User: Which surface does this nanobody cover on its target, an endonuclease domain-containing protein from a Myxococcales bacterium?

Target: MTDNGSVSARNQLARHHLLLQRAAQHRANPTPAERQLWWLLRAKQQGAWFRRQHVVGEFIVDFVALTPRLVVEVDGSAHRTRATADARRDRWLARQGYRVLRVSNAEVLSSPQDVAALVRQALAP

Starting nanobody: QVQLVESGGALVQPGGSLRLSCAASGFKASEAFTRWYRQAPGKEREWVAGMPPGKSSTSYEDSVKGRFTISRDDARNTVYLQMNSLKPEDTAVYYCNVYVYTQYWGQGTQVTVSS

Here is the predicted structure of the unmutated complex.
């Protein structure tokens, strides 16, 4: 009765476990921009509780405020995903009710107050 | 619908100047965070300049400070990037970006700085 369902469920659990392990690794080893942005977001400083390096579906997002469903992503240099992959991820997140705000490493490091203001604007209904 | 249309990209000599325009429709540019990005061949898109809503201060990536100025004409609902003292490393496709409930991008305008 459940053999095919049991195999599919085990595969989904294994993928989810790997995502959780990678998310924990990312939290332990933040980039300078991720560290700076966390300092701006933590402790409800912008009006919402954020999680960092959090698994949403099959993706690890840099920062997410779960209640208002806002994802904040820090785009990096050449190691960051291609524009096509970002668009597919963003469409999937949008179908789940999330909004995505992308900021760059340089933006976060050079103008942290502007990034904080942008996050506050994005959190507004 | 929100739309952004960049224009003004051209081939210019080193040391030259160029003004890019981003014509906005579907929202008031004065009420949005507006940004310029650029993407050089084979590289990721990188932030260049930003302007918060209202009359707040502008911000710039280090390599363009003192050379580039972001501004806005509220009557034309248009955002500008004035680029002075252009260098070959400024060669890129330039995009404007706005956040209005989500992020929107224009299609880009090519700037080439070459002898």
């Amino acid at each position: 009765m459940t053999d095919n369902g049991s195999v599919s469920a085990r595969n989904q659990l294994a993928r989810h476990h790997l995502l959780l392990q990678r998310a924990a690794q990312h939290r332990a080893n933040p980039t300078p921009a991720e560290r700076q942005l966390w300092w701006l977001l933590r402790a409800k400083q912008q009006g919402a509780w954020f999680r960092r390096q959090h698994v949403v579906g099959e993706f690890i997002v840099d920062f997410v405020a779960l209640t208002p469903r806002l994802v904040v992503e820090v785009d990096g240099s050449a190691h960051r995903t291609r524009a096509t992959a970002d668009a597919r991820r963003d469409r999937w997140l949008a179908r789940q009710g999330y909004r995505v705000l992308r900021v760059s490493n340089a933006e976060v490091l050079s103008s942290p107050q502007d990034v904080a203001a942008l996050v506050r604007q994005a959190l507004a209904p | 619908q929100v739309q952004l249309v960049e224009s003004g990209g051209a081939l210019v000599q080193p040391g030259g100047s160029l003004r890019l325009s981003c014509a906005a429709s579907g929202f008031k540019a004065s009420e949005a965070f507006t940004r310029w990005y650029r993407q050089a061949p084979g590289k990721e898109r990188e932030w260049v300049a930003g302007m918060p809503p209202g009359k707040s201060s502008t911000s710039y990536e280090d390599s363009v400070k003192g050379r580039f100025t972001i501004s806005r004409d509220d009557a034309r609902n248009t955002v500008y990037l004035q680029m002075n003292s252009l260098k070959p490393e400024d060669t890129a496709v330039y995009y404007c970006n706005v956040y209005v409930y989500t992020q929107y991008w224009g299609q880009g305008t090519q700037v080439t700085v070459s002898s």

Advisor: It covers a strand around target Leu101 and Arg102, plus neighbouring helices bearing acidic Glu107 and Asp114 and nonpolar Ala117, Leu118 and Ala122. Numbering runs sequentially along each chain, without an antibody scheme. All structures and binding effects here are computed, not measured.

User: Is Gln103Glu in the binder's CDR3 better, worse or the same for binding?

Advisor: About the same, as predicted. Binder Gln103 lies against target Arg102 and hydrogen-bonds to its backbone. Glutamate only grazes it, despite their opposite charges. The binder shifts, its Trp47 gaining a hydrogen bond to target Glu107 as its Ser59 loses one to target Asp114, so the changes may cancel. The starting design stays.

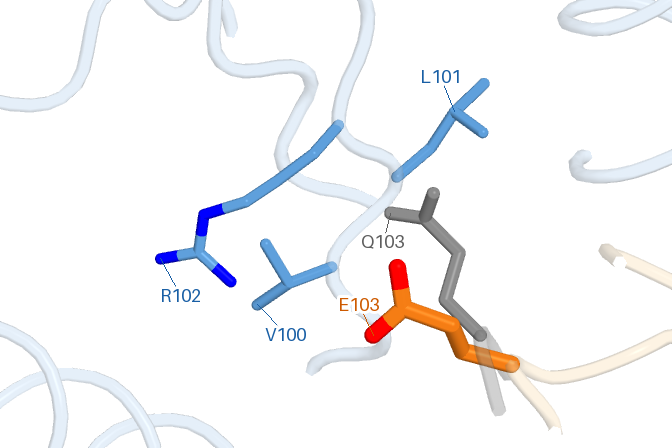
Gln103Glu beside target Val100, Leu101 and Arg102, with the old side chain gray, the new one orange and target residues blue. Throughout, dashed lines are the polar contacts of just the one model drawn; the description keeps to bonds found in a majority of the models.

User: How do Phe33Leu and Pro53Leu affect the bound state?

Advisor: They are predicted to destabilise it. In CDR1, Phe33 rests on target Asp114, Ala117 and Leu118. Leucine gives up Ala117, which the new CDR2 Leu53 only brushes, and binder Ser59 loses its hydrogen bond. Either substitution could be responsible.

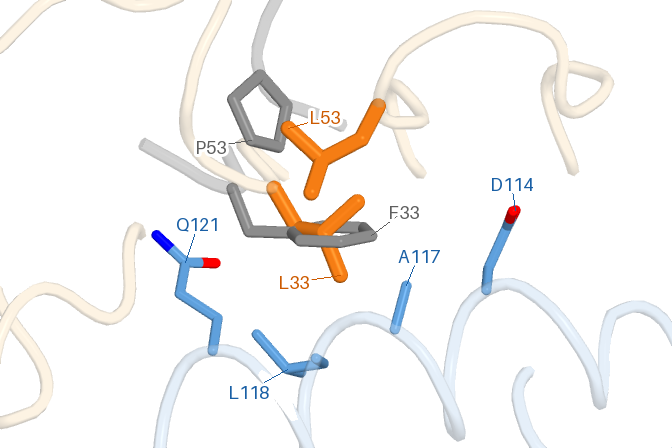
Phe33Leu and Pro53Leu with target Asp114, Ala117, Leu118 and Gln121.

User: Is the Phe33Pro variant predicted to be the better binder?

Advisor: No, far worse. No reliable pose emerges to show its contacts. Proline removes both the ring and a backbone NH, and may distort CDR1.

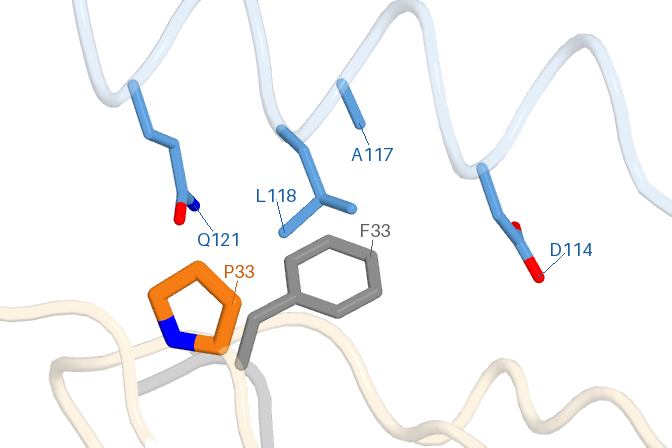
Phe33Pro with target Asp114, Ala117 and Leu118.

User: If we make Arg35Ile and Tyr99Trp, do we lose affinity?

Advisor: Yes, predicted affinity falls sharply, and the binder's placement becomes uncertain. Binder Arg35 normally forms a salt bridge with target Glu107 and a hydrogen bond to the backbone of target Arg102. Isoleucine's side chain can do neither, though tryptophan's bulk may also interfere.

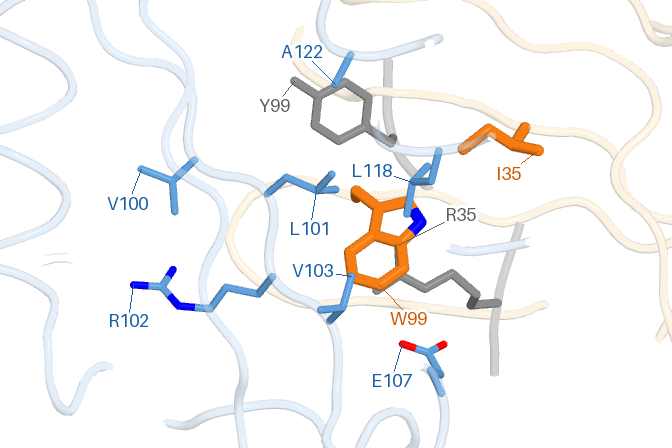
Arg35Ile and Tyr99Trp with target Leu101, Arg102, Glu107 and Leu118.

User: Does Tyr99Ile reduce the binder's affinity?

Advisor: Yes, it is predicted to. In CDR3, Tyr99 sits against target Leu101, Leu118 and Ala122. Isoleucine keeps both leucines and adds a backbone hydrogen bond to target Gln121, but loses Ala122. A ring probably spans this nonpolar patch better.

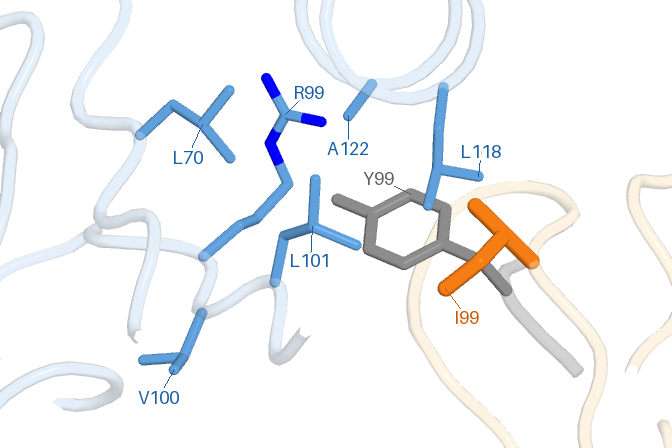
Tyr99Ile with target Leu101, Leu118 and Ala122.

User: How does Gln103Phe compare with the best design so far?

Advisor: It is predicted to be far worse, with no dependable pose. Phenylalanine cannot make glutamine's hydrogen bond to target Arg102. Glutamate loses that bond harmlessly, however, so the ring's size or nonpolar character may be the trouble.

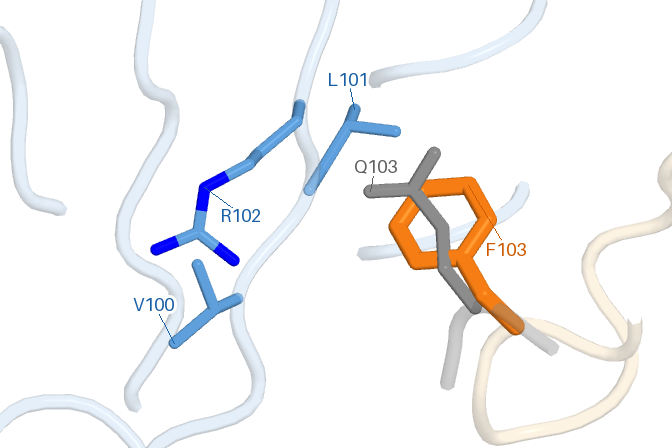
Gln103Phe with target Val100, Leu101 and Arg102.

User: What do Phe33Gly and Thr102Ile do to the bound state?

Advisor: Its computed stability is about unchanged. Glycine only skims target Leu118 and Gln121, and binder residue 102 loses a faint contact with target Val100. Meanwhile binder Trp47, Pro52 and Pro53 settle against target Ser110, Asp114 and Ala117 respectively, perhaps compensating for the missing ring. Neither substitution is kept.

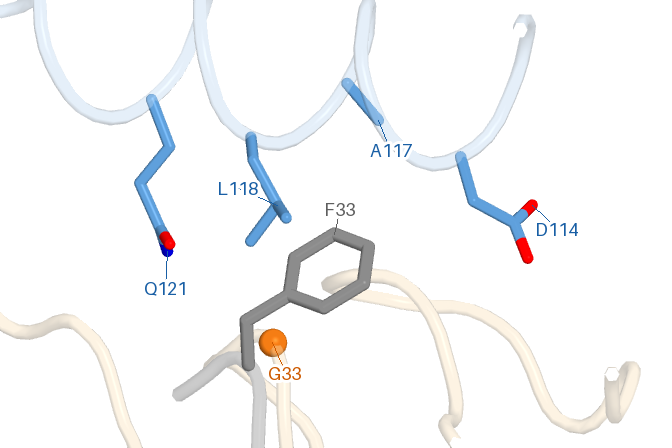
Phe33Gly with target Asp114, Ala117, Leu118 and Gln121.

User: Is Phe33Lys predicted to give a better binder?

Advisor: No, a worse one. Lysine forms a salt bridge with target Asp114 but gives up the ring's contacts with target Ala117 and Leu118. The charge pair apparently does not repay that loss.

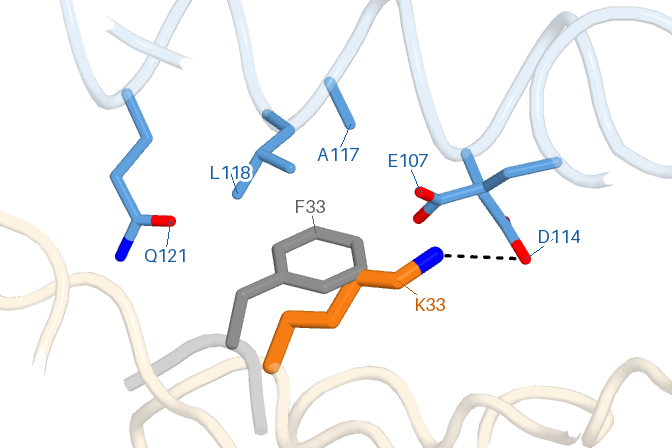
Phe33Lys with target Glu107, Asp114, Ala117 and Leu118.

User: Do we lose affinity with Pro52Thr and Tyr99Phe?

Advisor: No, we are predicted to gain it. In CDR2, threonine rests against target Asp114, which proline hardly reaches. Binder Phe99 keeps target Leu101 and Ala122, though not Leu118, and shedding the hydroxyl may suit these nonpolar neighbours. This step cannot separate the two effects, and both substitutions enter the best design so far.

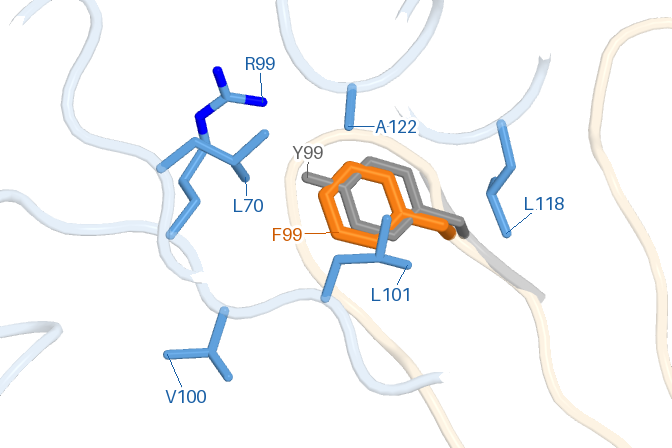
Tyr99Phe with target Leu101, Leu118 and Ala122.

User: Do Arg35Tyr and Phe99Leu reduce that design's affinity?

Advisor: Yes, predicted affinity drops steeply, and no trustworthy pose remains. Tyrosine lacks the charge that pairs with target Glu107, while leucine offers less surface to target Leu101 and Ala122. Both may contribute.

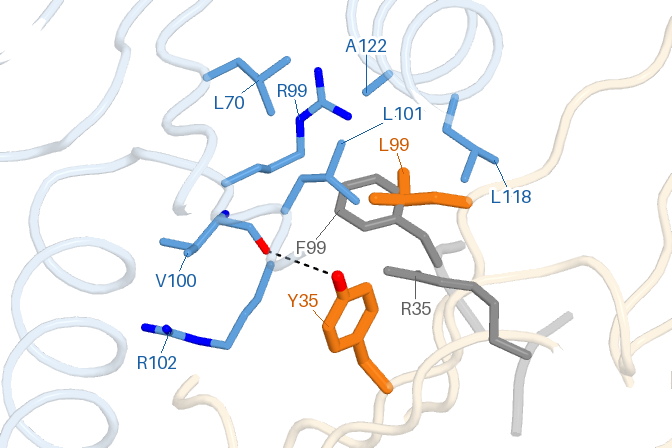
Arg35Tyr and Phe99Leu with target Leu101, Arg102 and Ala122.

User: Is Arg35Gly with Phe99His better, worse or the same?

Advisor: Far worse in the prediction, with the pose unresolved. Glycine removes the side chain that reaches target Arg102 and Glu107, and histidine brings polarity to a nonpolar patch. Either could explain it.

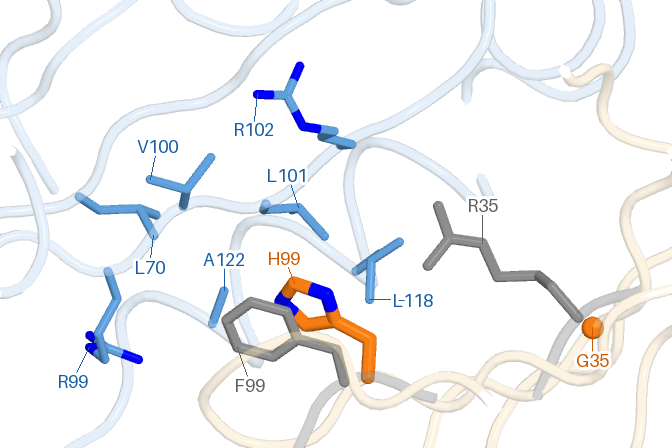
Arg35Gly and Phe99His laid onto the earlier design's pose, near target Leu101, Arg102 and Ala122.

User: How would you characterise the impact of Arg35Ile and Thr52Asn?

Advisor: The modelled bound state is greatly destabilised, again without a clear pose. Binder Phe99 is intact this time, which points toward the loss of binder Arg35 as the shared problem, although asparagine might also disturb the contact with target Asp114.

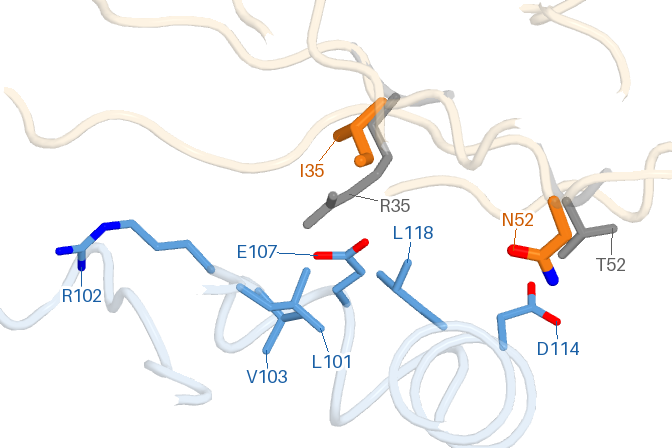
Arg35Ile and Thr52Asn laid onto the earlier design's pose, near target Arg102, Glu107 and Asp114.

User: Is the Ala32Tyr variant predicted to bind better?

Advisor: Yes, predicted better, and it is carried forward. In CDR1, alanine scarcely reaches target Gln121, whereas tyrosine lies against it, and neighbouring binder Glu31 gains a backbone hydrogen bond to it. The broad ring plausibly steadies the glutamine for that bond.

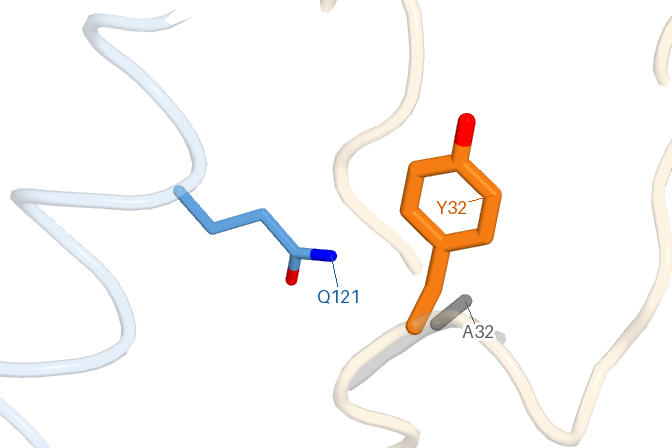
Ala32Tyr with target Gln121.

User: If we make Tyr32His and Arg35Lys, do we lose affinity?

Advisor: Yes, computed affinity falls. The smaller histidine only brushes target Gln121. Lysine keeps the salt bridge with target Glu107 but loses arginine's hydrogen bond to target Arg102 and its contact with target Leu118. Charge alone may be insufficient, though the histidine clouds that inference.

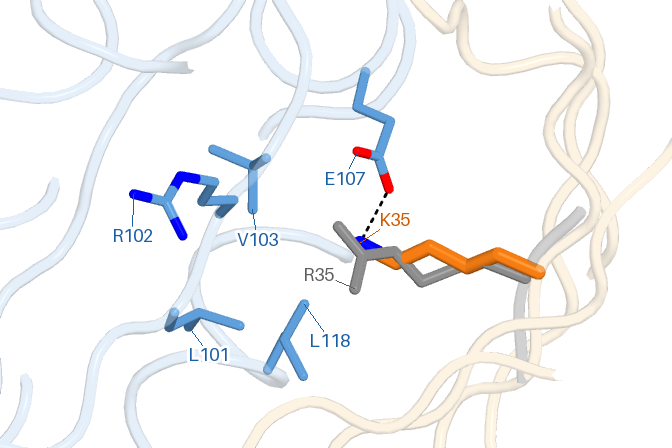
Arg35Lys with target Arg102, Glu107 and Leu118.

User: Do Gly54Asp and Tyr101Gly reduce affinity?

Advisor: No, they raise predicted affinity, and both are kept. Binder Tyr101 only grazes target Arg99, while glycine makes a backbone hydrogen bond to it, perhaps because a more flexible CDR3 can approach the strand. Binder residue 54 has no lasting target contact before or after, but an indirect contribution remains possible.

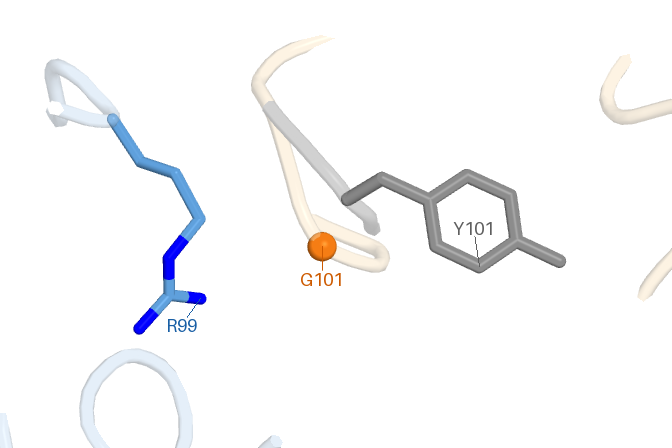
Tyr101Gly with target Arg99.

User: How do Glu31His and Phe33Val compare with the best design so far?

Advisor: They are predicted to be far worse. Both positions keep their backbone hydrogen bonds to target Gln121. Valine retains target Ala117 and Leu118 and trades Asp114 for Gln121, and the binder even gains contacts elsewhere. The contacts do not explain so large a drop.

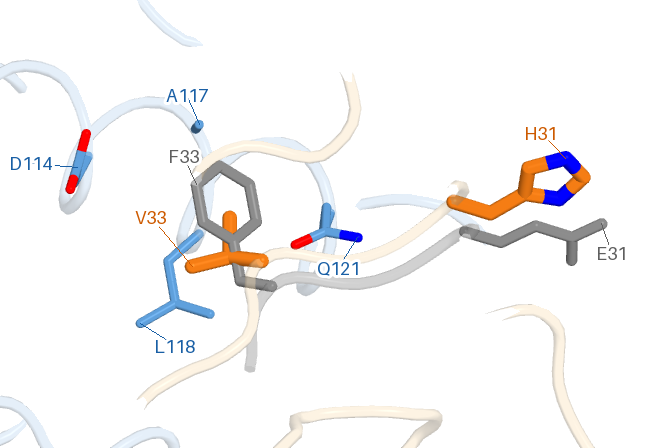
Glu31His and Phe33Val with target Asp114, Ala117, Leu118 and Gln121.

User: What happens to the bound state with Ser57Tyr and Ser59Gly?

Advisor: It is predicted to be strongly destabilised. By this step, Ser57 in CDR2 hydrogen-bonds to target Asp114, which tyrosine hardly touches. Binder residue 59 skims target Ser111 and Asp114 either way. The lost bond is a plausible cause, though glycine may also loosen the backbone.

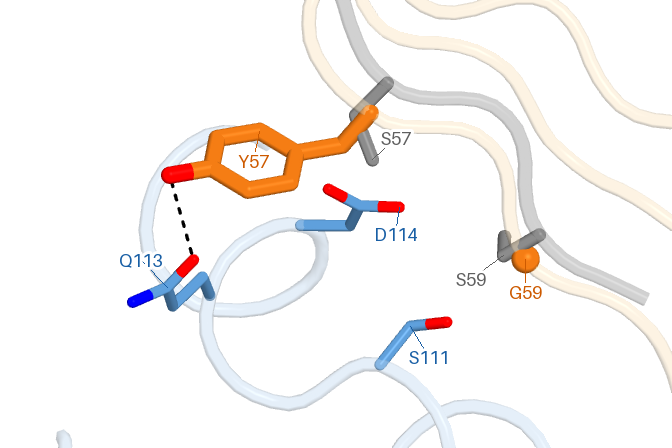
Ser57Tyr and Ser59Gly with target Ser111, Gln113 and Asp114.

User: Which design is best overall, and what does this target want?

Advisor: The best carries Ala32Tyr, Pro52Thr, Gly54Asp, Tyr99Phe and Tyr101Gly, and is predicted to bind far better than the start, with a confidently modelled interface.

Final nanobody: QVQLVESGGALVQPGGSLRLSCAASGFKASEYFTRWYRQAPGKEREWVAGMTPDKSSTSYEDSVKGRFTISRDDARNTVYLQMNSLKPEDTAVYYCNVFVGTQYWGQGTQVTVSS

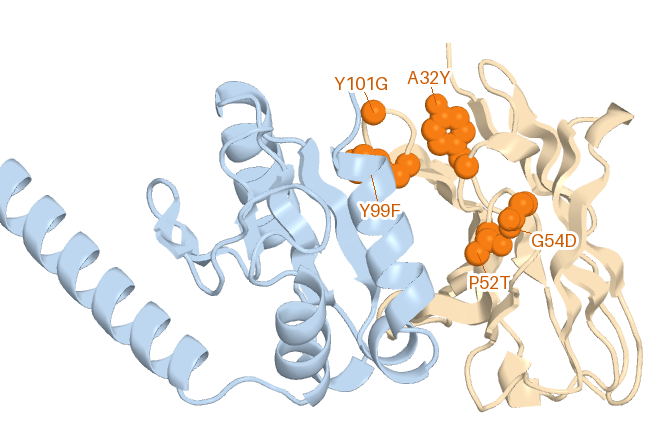
The final complex, with the target pale blue, the binder pale orange and side chains that differ from the start as orange spheres.

The predictions favor aromatic binder residues along the target helix: Tyr32 against target Gln121, Phe33 across target Asp114, Ala117 and Leu118, and Phe99 between target Ala122 and the strand's Leu101.

They also favor well-placed polar groups. Binder Arg35 links target Glu107 to the Arg102 backbone, while framework Tyr37 hydrogen-bonds to that glutamate and framework Trp47 rests on it. The binder's small Ser57 bonds to target Asp114, and its Gly101 and Gln103 engage the target strand at Arg99 and Arg102.

On the binder, the predictions argue against proline or lysine at 33, isoleucine at 99 and phenylalanine at 103. Leucine or valine at 33, tyrosine at 57 and every replacement tried for Arg35 also fare poorly, though only tested alongside other substitutions. Phe33 is the safer choice at its position, since its loss is tolerated only in the glycine variant, where other binder residues make new contacts.